The starting design is a helical minibinder of 63 residues, and its target is the UPF0738 protein A9C19_14815 from Bacillaceae.

Target sequence: MNKRIELTKKTMTERTLVVEATTSLEGQRLRAKGQMLVDSDALAFIYILDNGEEFVYASLPDTLWPDLKIAREQQYSIYLDINEEMIELVDLIDELNYLLENIKDNANYGEEMEGRVVEVFSLA

Starting design: MSEKLRRDILEWLRKLGEDVVKHPEEMMKVMALRFGITDEKEVEEVFNDLFPIVKKEVEEANQ

Co-folded model of the target and the binder:
């Protein structure tokens, strides 16, 4: 049921981060849902997309987190370049801010996830 | 479970709206991952407590 795609950095400009998928979802039209979750085992944040029939889970692994840190600090717009479309990942920074605060206050995410998040995002 | 966490979960389920109603079992698992709830019994209890509230709100909005 659950479809998952892995995201990597494509470009970063002064005010925009563009990510791309390592796997094509040819023929699917994706919509951003503005909601995120945590995959502690994979050290990833997951952004929820919708293809009209089911959710597609877009993984933002820890290798991408340094770029997310910059985007968060500078309030960048974030887009996914997939299927010859540019899809704005609406509310991603707001969702990230919530998750970062929640991870700091909730040990249930696991020590490795907590430690990695604190380290990369320079959380106090 | 803290009152703040319960409130955050309810607000999140409200944002998902119809998706929660259409796919309750999937959304219960996603809820657990988003909020870091590892105890399966706690996940079921909080979801079952909050889901009827959201379902009623979705049904009323569709009238």
């Amino acid at each position: 049921m659950n479809k998952r795609i892995e995201l990597t950095k494509k470009t970063m400009t002064e005010r925009t981060l563009v990510v791309e998928a390592t796997t094509s979802l040819e023929g699917q039209r994706l919509r951003a849902k503005g909601q995120m979750l945590v995959d502690s085992d994979a050290l990833a944040f997951i952004y929820i997309l919708d293809n009209g029939e089911e959710f597609v889970y877009a993984s933002l692994p820890d290798t991408l987190w340094p770029d997310l840190k910059i985007a968060r600090e500078q309030q960048y717009s974030i887009y996914l370049d997939i299927n010859e479309e540019m899809i704005e990942l609406v509310d991603l920074i707001d969702e990230l801010n919530y998750l970062l605060e929640n991870i700091k206050d909730n040990a249930n995410y696991g020590e490795e996830m907590e430690g990695r998040v604190v380290e990369v995002f320079s959380l106090a | 479970m803290s009152e703040k966490l319960r409130r955050d979960i309810l607000e999140w389920l409200r944002k998902l709206g119809e998706d929660v109603v259409k796919h309750p079992e999937e959304m219960m698992k996603v809820m657990a991952l988003r909020f870091g709830i590892t105890d399966e019994k706690e996940v079921e209890e909080v979801f079952n407590d909050l889901f009827p509230i959201v379902k009623k709100e979705v049904e009323e909005a569709n009238q």

Every structure here is a computed model and every outcome a prediction, with nothing measured.

The binder's third helix lies across target residues L37, F55, Y57 and Y98, and the following loop meets target N108. Earlier in the binder, D8, W12 and D19 reach target Y98, Q35 and K33, respectively. Each variant makes swaps in the working design, the best binder so far, and is compared with it.

## Variant 1: K15E and E26P

Binder K15 grazes target Q35 and E95, while binder E26 hydrogen-bonds to target Y57. Are K15E and E26P together a gain, a loss or a wash?

Result: A large predicted loss, with no reliable placement of the binder. Proline may disrupt the third helix, or the new glutamate may repel target E95.

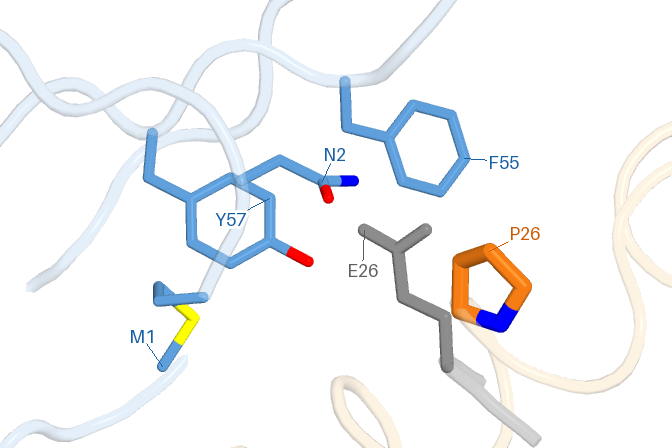
E26P near target M1, N2, F55 and Y57, with the old side chain gray, the new one orange and target residues blue. Here and below, any dashes link polar atoms that lie close in one sampled model; a bond that most other predictions lack is treated as absent in the text.

## Variant 2: G36L

Binder G36, in the loop, hydrogen-bonds to target N108 through its backbone. Does G36L bind more poorly than the working design?

Result: Yes, predicted binding is weaker. Leucine meets target V38, N102, I103 and Y109, but the N108 bond goes. Binder D8 loses its bond to target Y98, and binder R34 its links to target L37 and Y109. The bulk probably nudges the binder out of position.

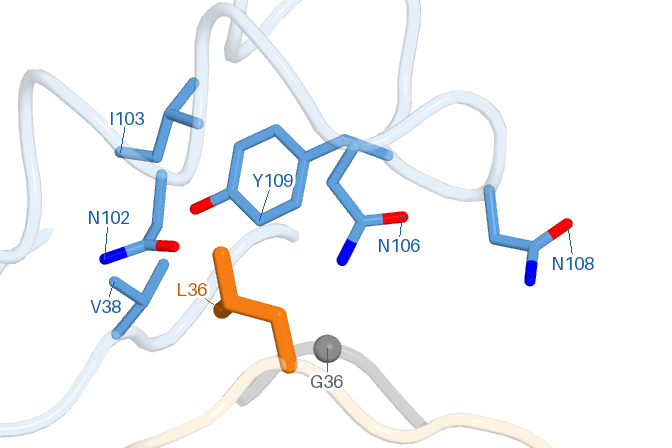
G36L among target V38, N102, I103, N108 and Y109.

## Variant 3: E26Y and R34I

Binder E26 bonds to target Y57. Further along the third helix, R34 forms a salt bridge with target E95, hydrogen-bonds to the backbone of target M36, and touches target L37 and Y98. Do E26Y and R34I tighten or loosen the modelled complex?

Result: They loosen it greatly, leaving no dependable binding arrangement. Isoleucine cannot supply arginine's polar contacts, though either swap could be responsible.

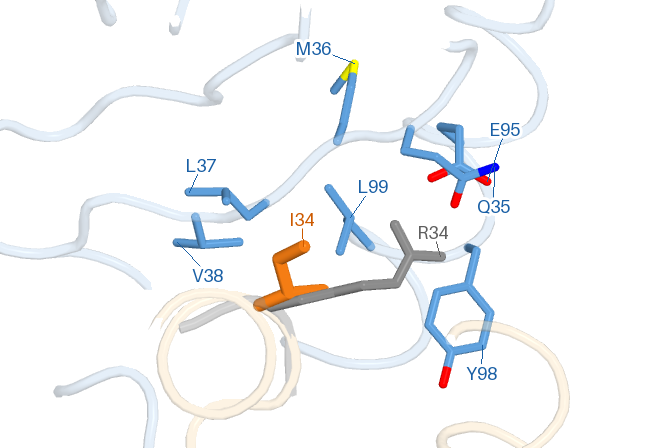
R34I, overlaid on the earlier design's pose, near target M36, L37, E95 and Y98.

## Variant 4: D8L and K15Y

In the binder's first helix, D8 rests against target Y98 and hydrogen-bonds to it, while K15 skims target Q35 and E95. Do D8L and K15Y make a weaker or stronger partner?

Result: Much weaker, the model predicts, and the binder's position is uncertain. Leucine's inability to keep the Y98 bond may contribute, as may tyrosine's bulk.

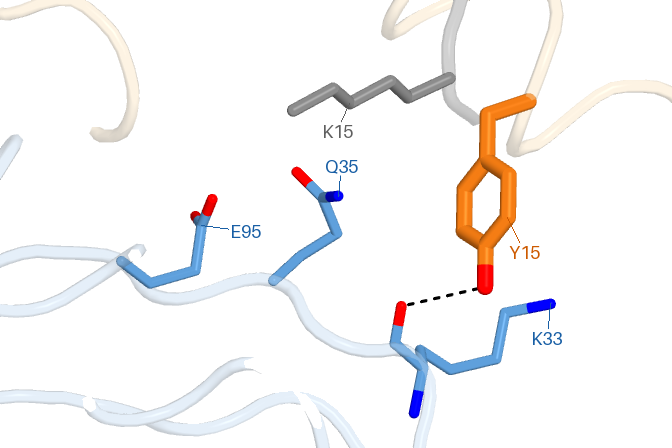
K15Y near target K33, Q35 and E95.

## Variant 5: F51Y

Binder F51, in the fourth helix, has no consistent contact with the target. Is F51Y likely to hurt?

Result: No, predicted binding stays about the same, and the swap is not kept. Tyrosine also stays off the target, which probably explains why its hydroxyl adds nothing.

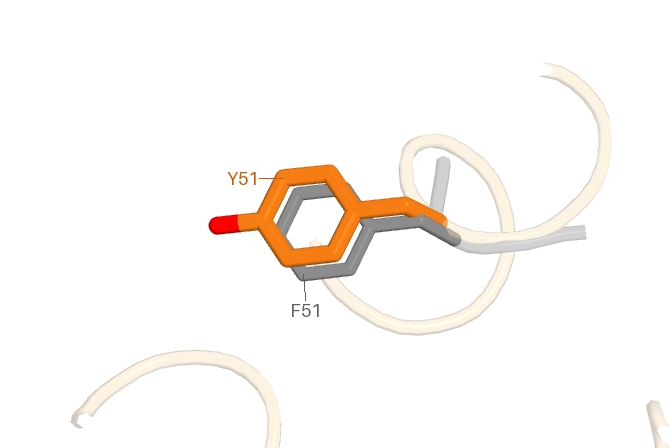
F51Y, with no target residue close enough to draw.

## Variant 6: R34E

R34E reverses the charge of the binder arginine that engages target M36, L37, E95 and Y98. Gain, loss or wash?

Result: A large predicted loss, without a trustworthy docking position. This swap alone is enough, probably because glutamate repels target E95 and cannot donate a hydrogen bond to the M36 backbone.

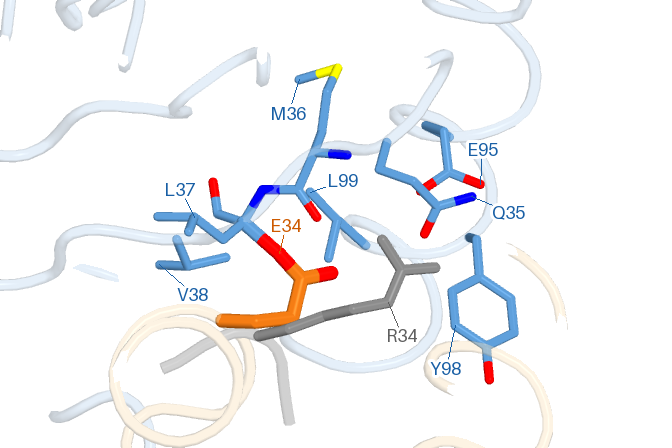
R34E near target M36, L37, E95 and Y98.

## Variant 7: E26R and R34K

Binder E26 bonds to target Y57, and binder R34 pairs with target E95. Is it true that E26R with R34K weakens binding?

Result: Yes, predicted binding falls sharply, and no clear pose emerges. Lysine keeps the charge but lacks arginine's flat, branched hydrogen-bonding tip. That may matter, though E26R clouds the comparison.

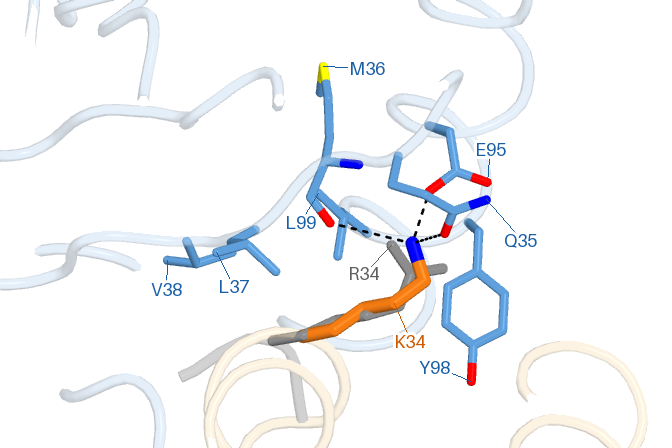
R34K near target M36, L37, E95 and Y98.

## Variant 8: D8T

Binder D8 leans on target Y98 and hydrogen-bonds to it. In the model, does D8T tighten or loosen the complex?

Result: It loosens it greatly, and the binder cannot be placed with confidence. Threonine can hydrogen-bond too, so aspartate's charge or reach seems to matter.

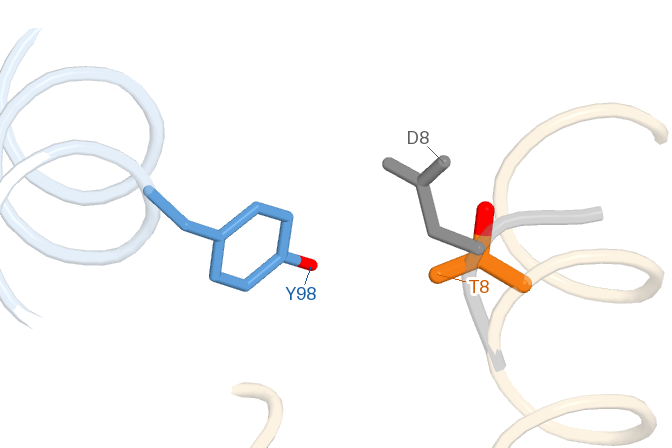
D8T beside target Y98.

## Variant 9: K15H and L33R

Binder K15 brushes target Q35 and E95, and binder L33, in the third helix, sits against target L37. Do K15H and L33R make a weaker or stronger partner?

Result: Weaker, by prediction. Histidine only grazes target Q35. Arginine trades the L37 contact for a salt bridge with target D39, and binder D8 loses its bond to target Y98. The new bridge apparently cannot cover those costs.

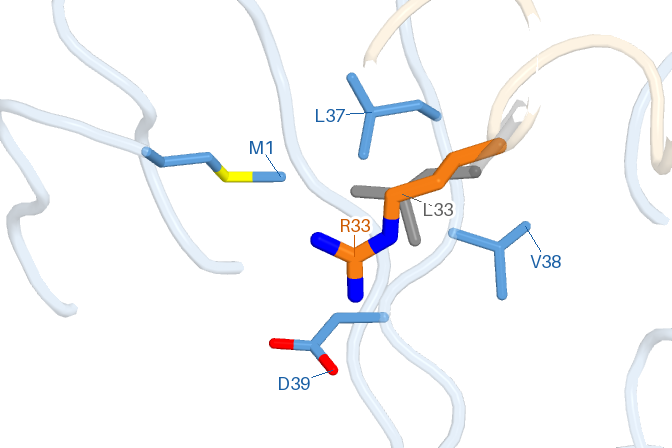
L33R near target M1, L37, V38 and D39.

## Variant 10: G36A

G36A adds a methyl group to the binder glycine whose backbone bonds to target N108. Is it likely to hurt?

Result: No, it is predicted to help greatly, and this becomes the working design. Alanine nestles against target N108 and Y109 in place of the backbone bond. Given leucine's result, the site seems to accept a small side chain without forcing the binder aside.

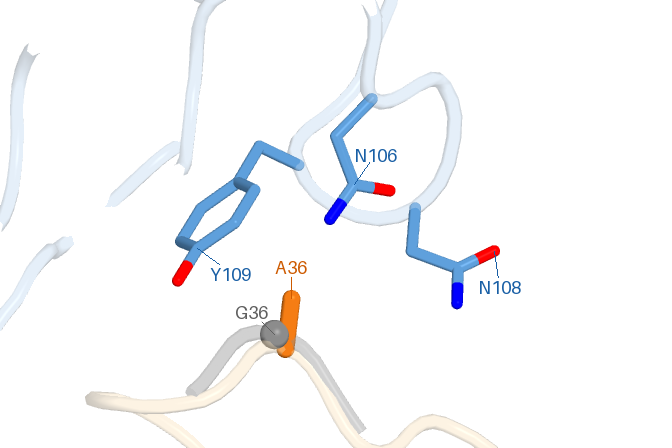
G36A beside target N106, N108 and Y109.

## Variant 11: L5E

Binder L5, in the first helix, makes no lasting target contact. Is L5E a gain, a loss or a wash?

Result: A predicted loss. Glutamate also stays off the target, but binder D8 no longer fits against target Y98. The effect may be indirect, through a shift in the helix.

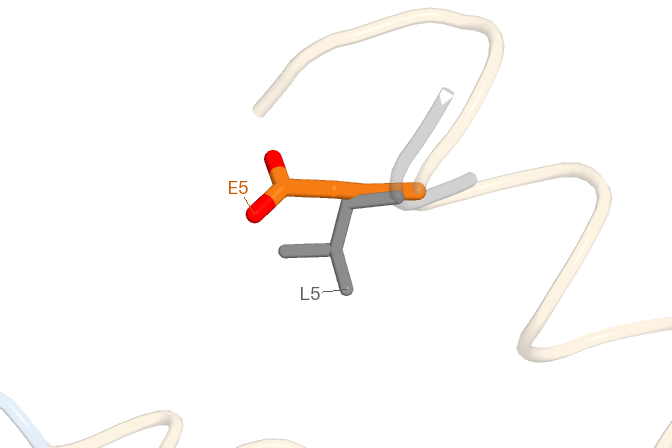
L5E, with no target residue near enough to show.

## Variant 12: L16N and V43A

Binder L16, in the first helix, touches target Q35, while binder V43, in the fourth, has no regular target partner. Do L16N and V43A make a poorer binder?

Result: Yes, far poorer in the model. Asparagine keeps the Q35 contact and adds a hydrogen bond, while binder E26 and V30 newly reach target N2 and I48, respectively. These contacts don't explain the loss; either swap might unsettle the binder's own fold.

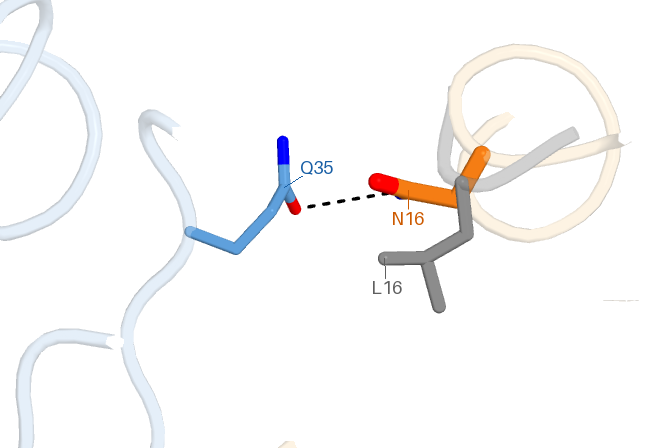
L16N beside target Q35.

## Variant 13: W12F and V30H

Binder W12, in the first helix, hydrogen-bonds to target Q35, and binder V30, in the third, touches target L37 and Y57. Do W12F and V30H tighten or loosen the modelled complex?

Result: They tighten it, and both join the working design. Phenylalanine lightly touches target Q35 and L37. Histidine keeps valine's contacts, adds target F55 and hydrogen-bonds to Y57, while binder E26 gives up its own Y57 bond. Binder D19 also moves away from the like-charged target D50. A polar ring plausibly suits this aromatic patch, but neither swap is tested alone.

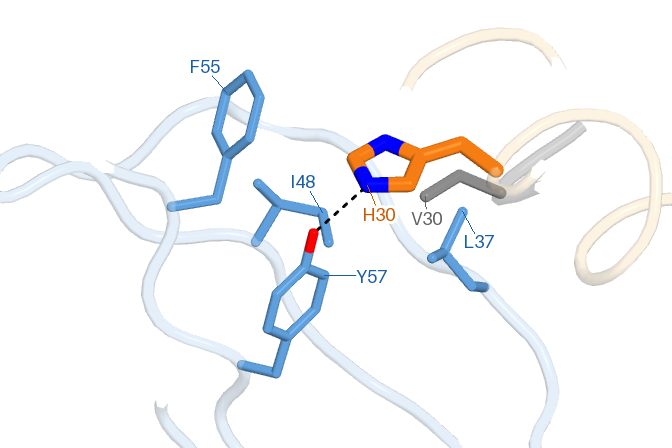
V30H among target L37, I48, F55 and Y57.

## Variant 14: L16S

Binder L16 still rests against target Q35. Does L16S make a weaker or stronger partner?

Result: Stronger, the model suggests, so the swap is kept. Serine hydrogen-bonds to Q35, and binder F12 settles against the same residue with a new backbone bond, although binder D19 again nears target D50. Asparagine also bonded to Q35, so serine's smaller size may matter, but that earlier variant carried V43A and lacked W12F and V30H.

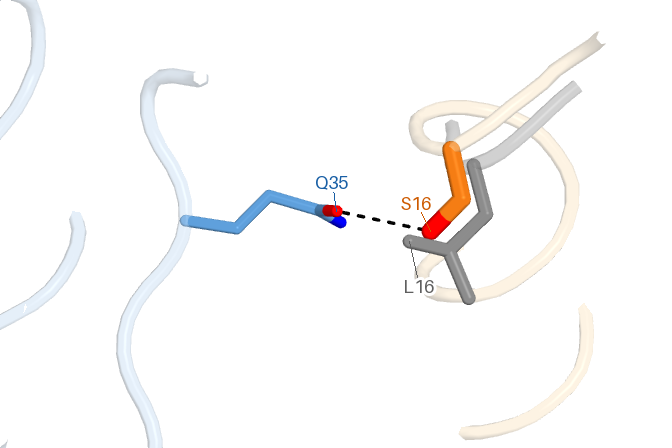
L16S beside target Q35.

## Variant 15: M27W

Binder M27, in the third helix, lies against target F55. Is M27W likely to hurt?

Result: No, predicted binding is about the same, and methionine stays. Tryptophan keeps F55 and reaches target Q35 and I48, but the wider contact brings no evident benefit.

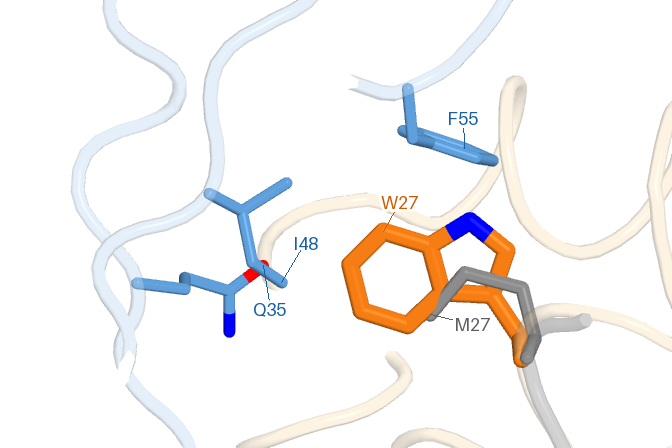
M27W near target Q35, I48 and F55.

## Variant 16: D8H and R34E

Binder D8 bonds to target Y98, while binder R34 engages target M36, L37, E95, Y98, L99 and Y109. Are D8H and R34E a gain, a loss or a wash?

Result: A large predicted loss. Histidine touches Y98 without hydrogen-bonding. Glutamate retains L37 and the backbone bond to Y109, but loses the rest and sits near the negative E95. Binder K15 and L33 also slip off target Q35 and L37, respectively. Repulsion and missing polar bonds probably contribute.

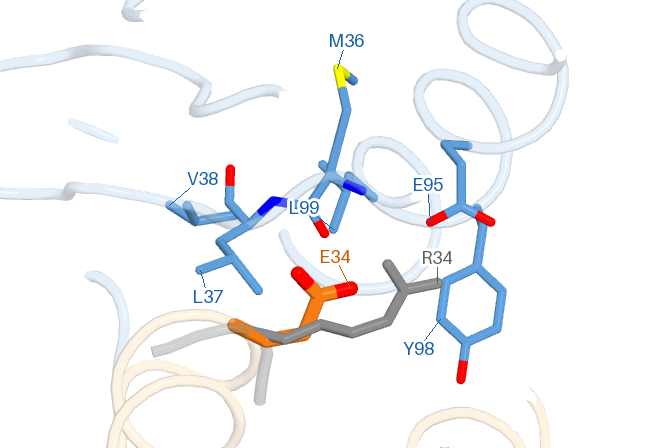
R34E near target M36, L37, E95, Y98 and L99.

## The final design

The best design carries W12F, L16S, V30H and G36A, and is predicted to bind far better than the start, with a confidently modelled interface.

Final sequence: MSEKLRRDILEFLRKSGEDVVKHPEEMMKHMALRFAITDEKEVEEVFNDLFPIVKKEVEEANQ

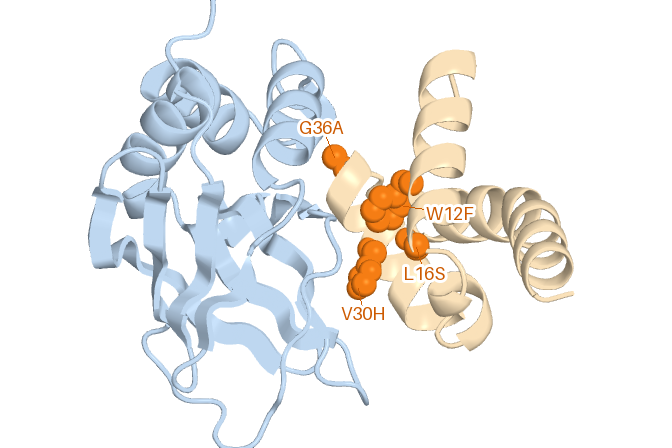
The final complex, with the target pale blue, the binder pale orange and side chains changed from the start as orange spheres.

## What this target wants

The predictions favor keeping binder R34, whose long, positive side chain links target M36, E95 and Y98, and binder D8, whose carboxylate bonds to target Y98. They prefer small side chains at binder positions 36 and 16: alanine against target N108 and Y109, and serine against target Q35. Binder F12 and H30 are favored as a pair, covering target Q35, L37 and the aromatic F55 and Y57.

They argue against negative charge at binder positions 34 and 5, a bulky leucine at 36, and swaps that win new contacts at the expense of those made by binder D8 and R34.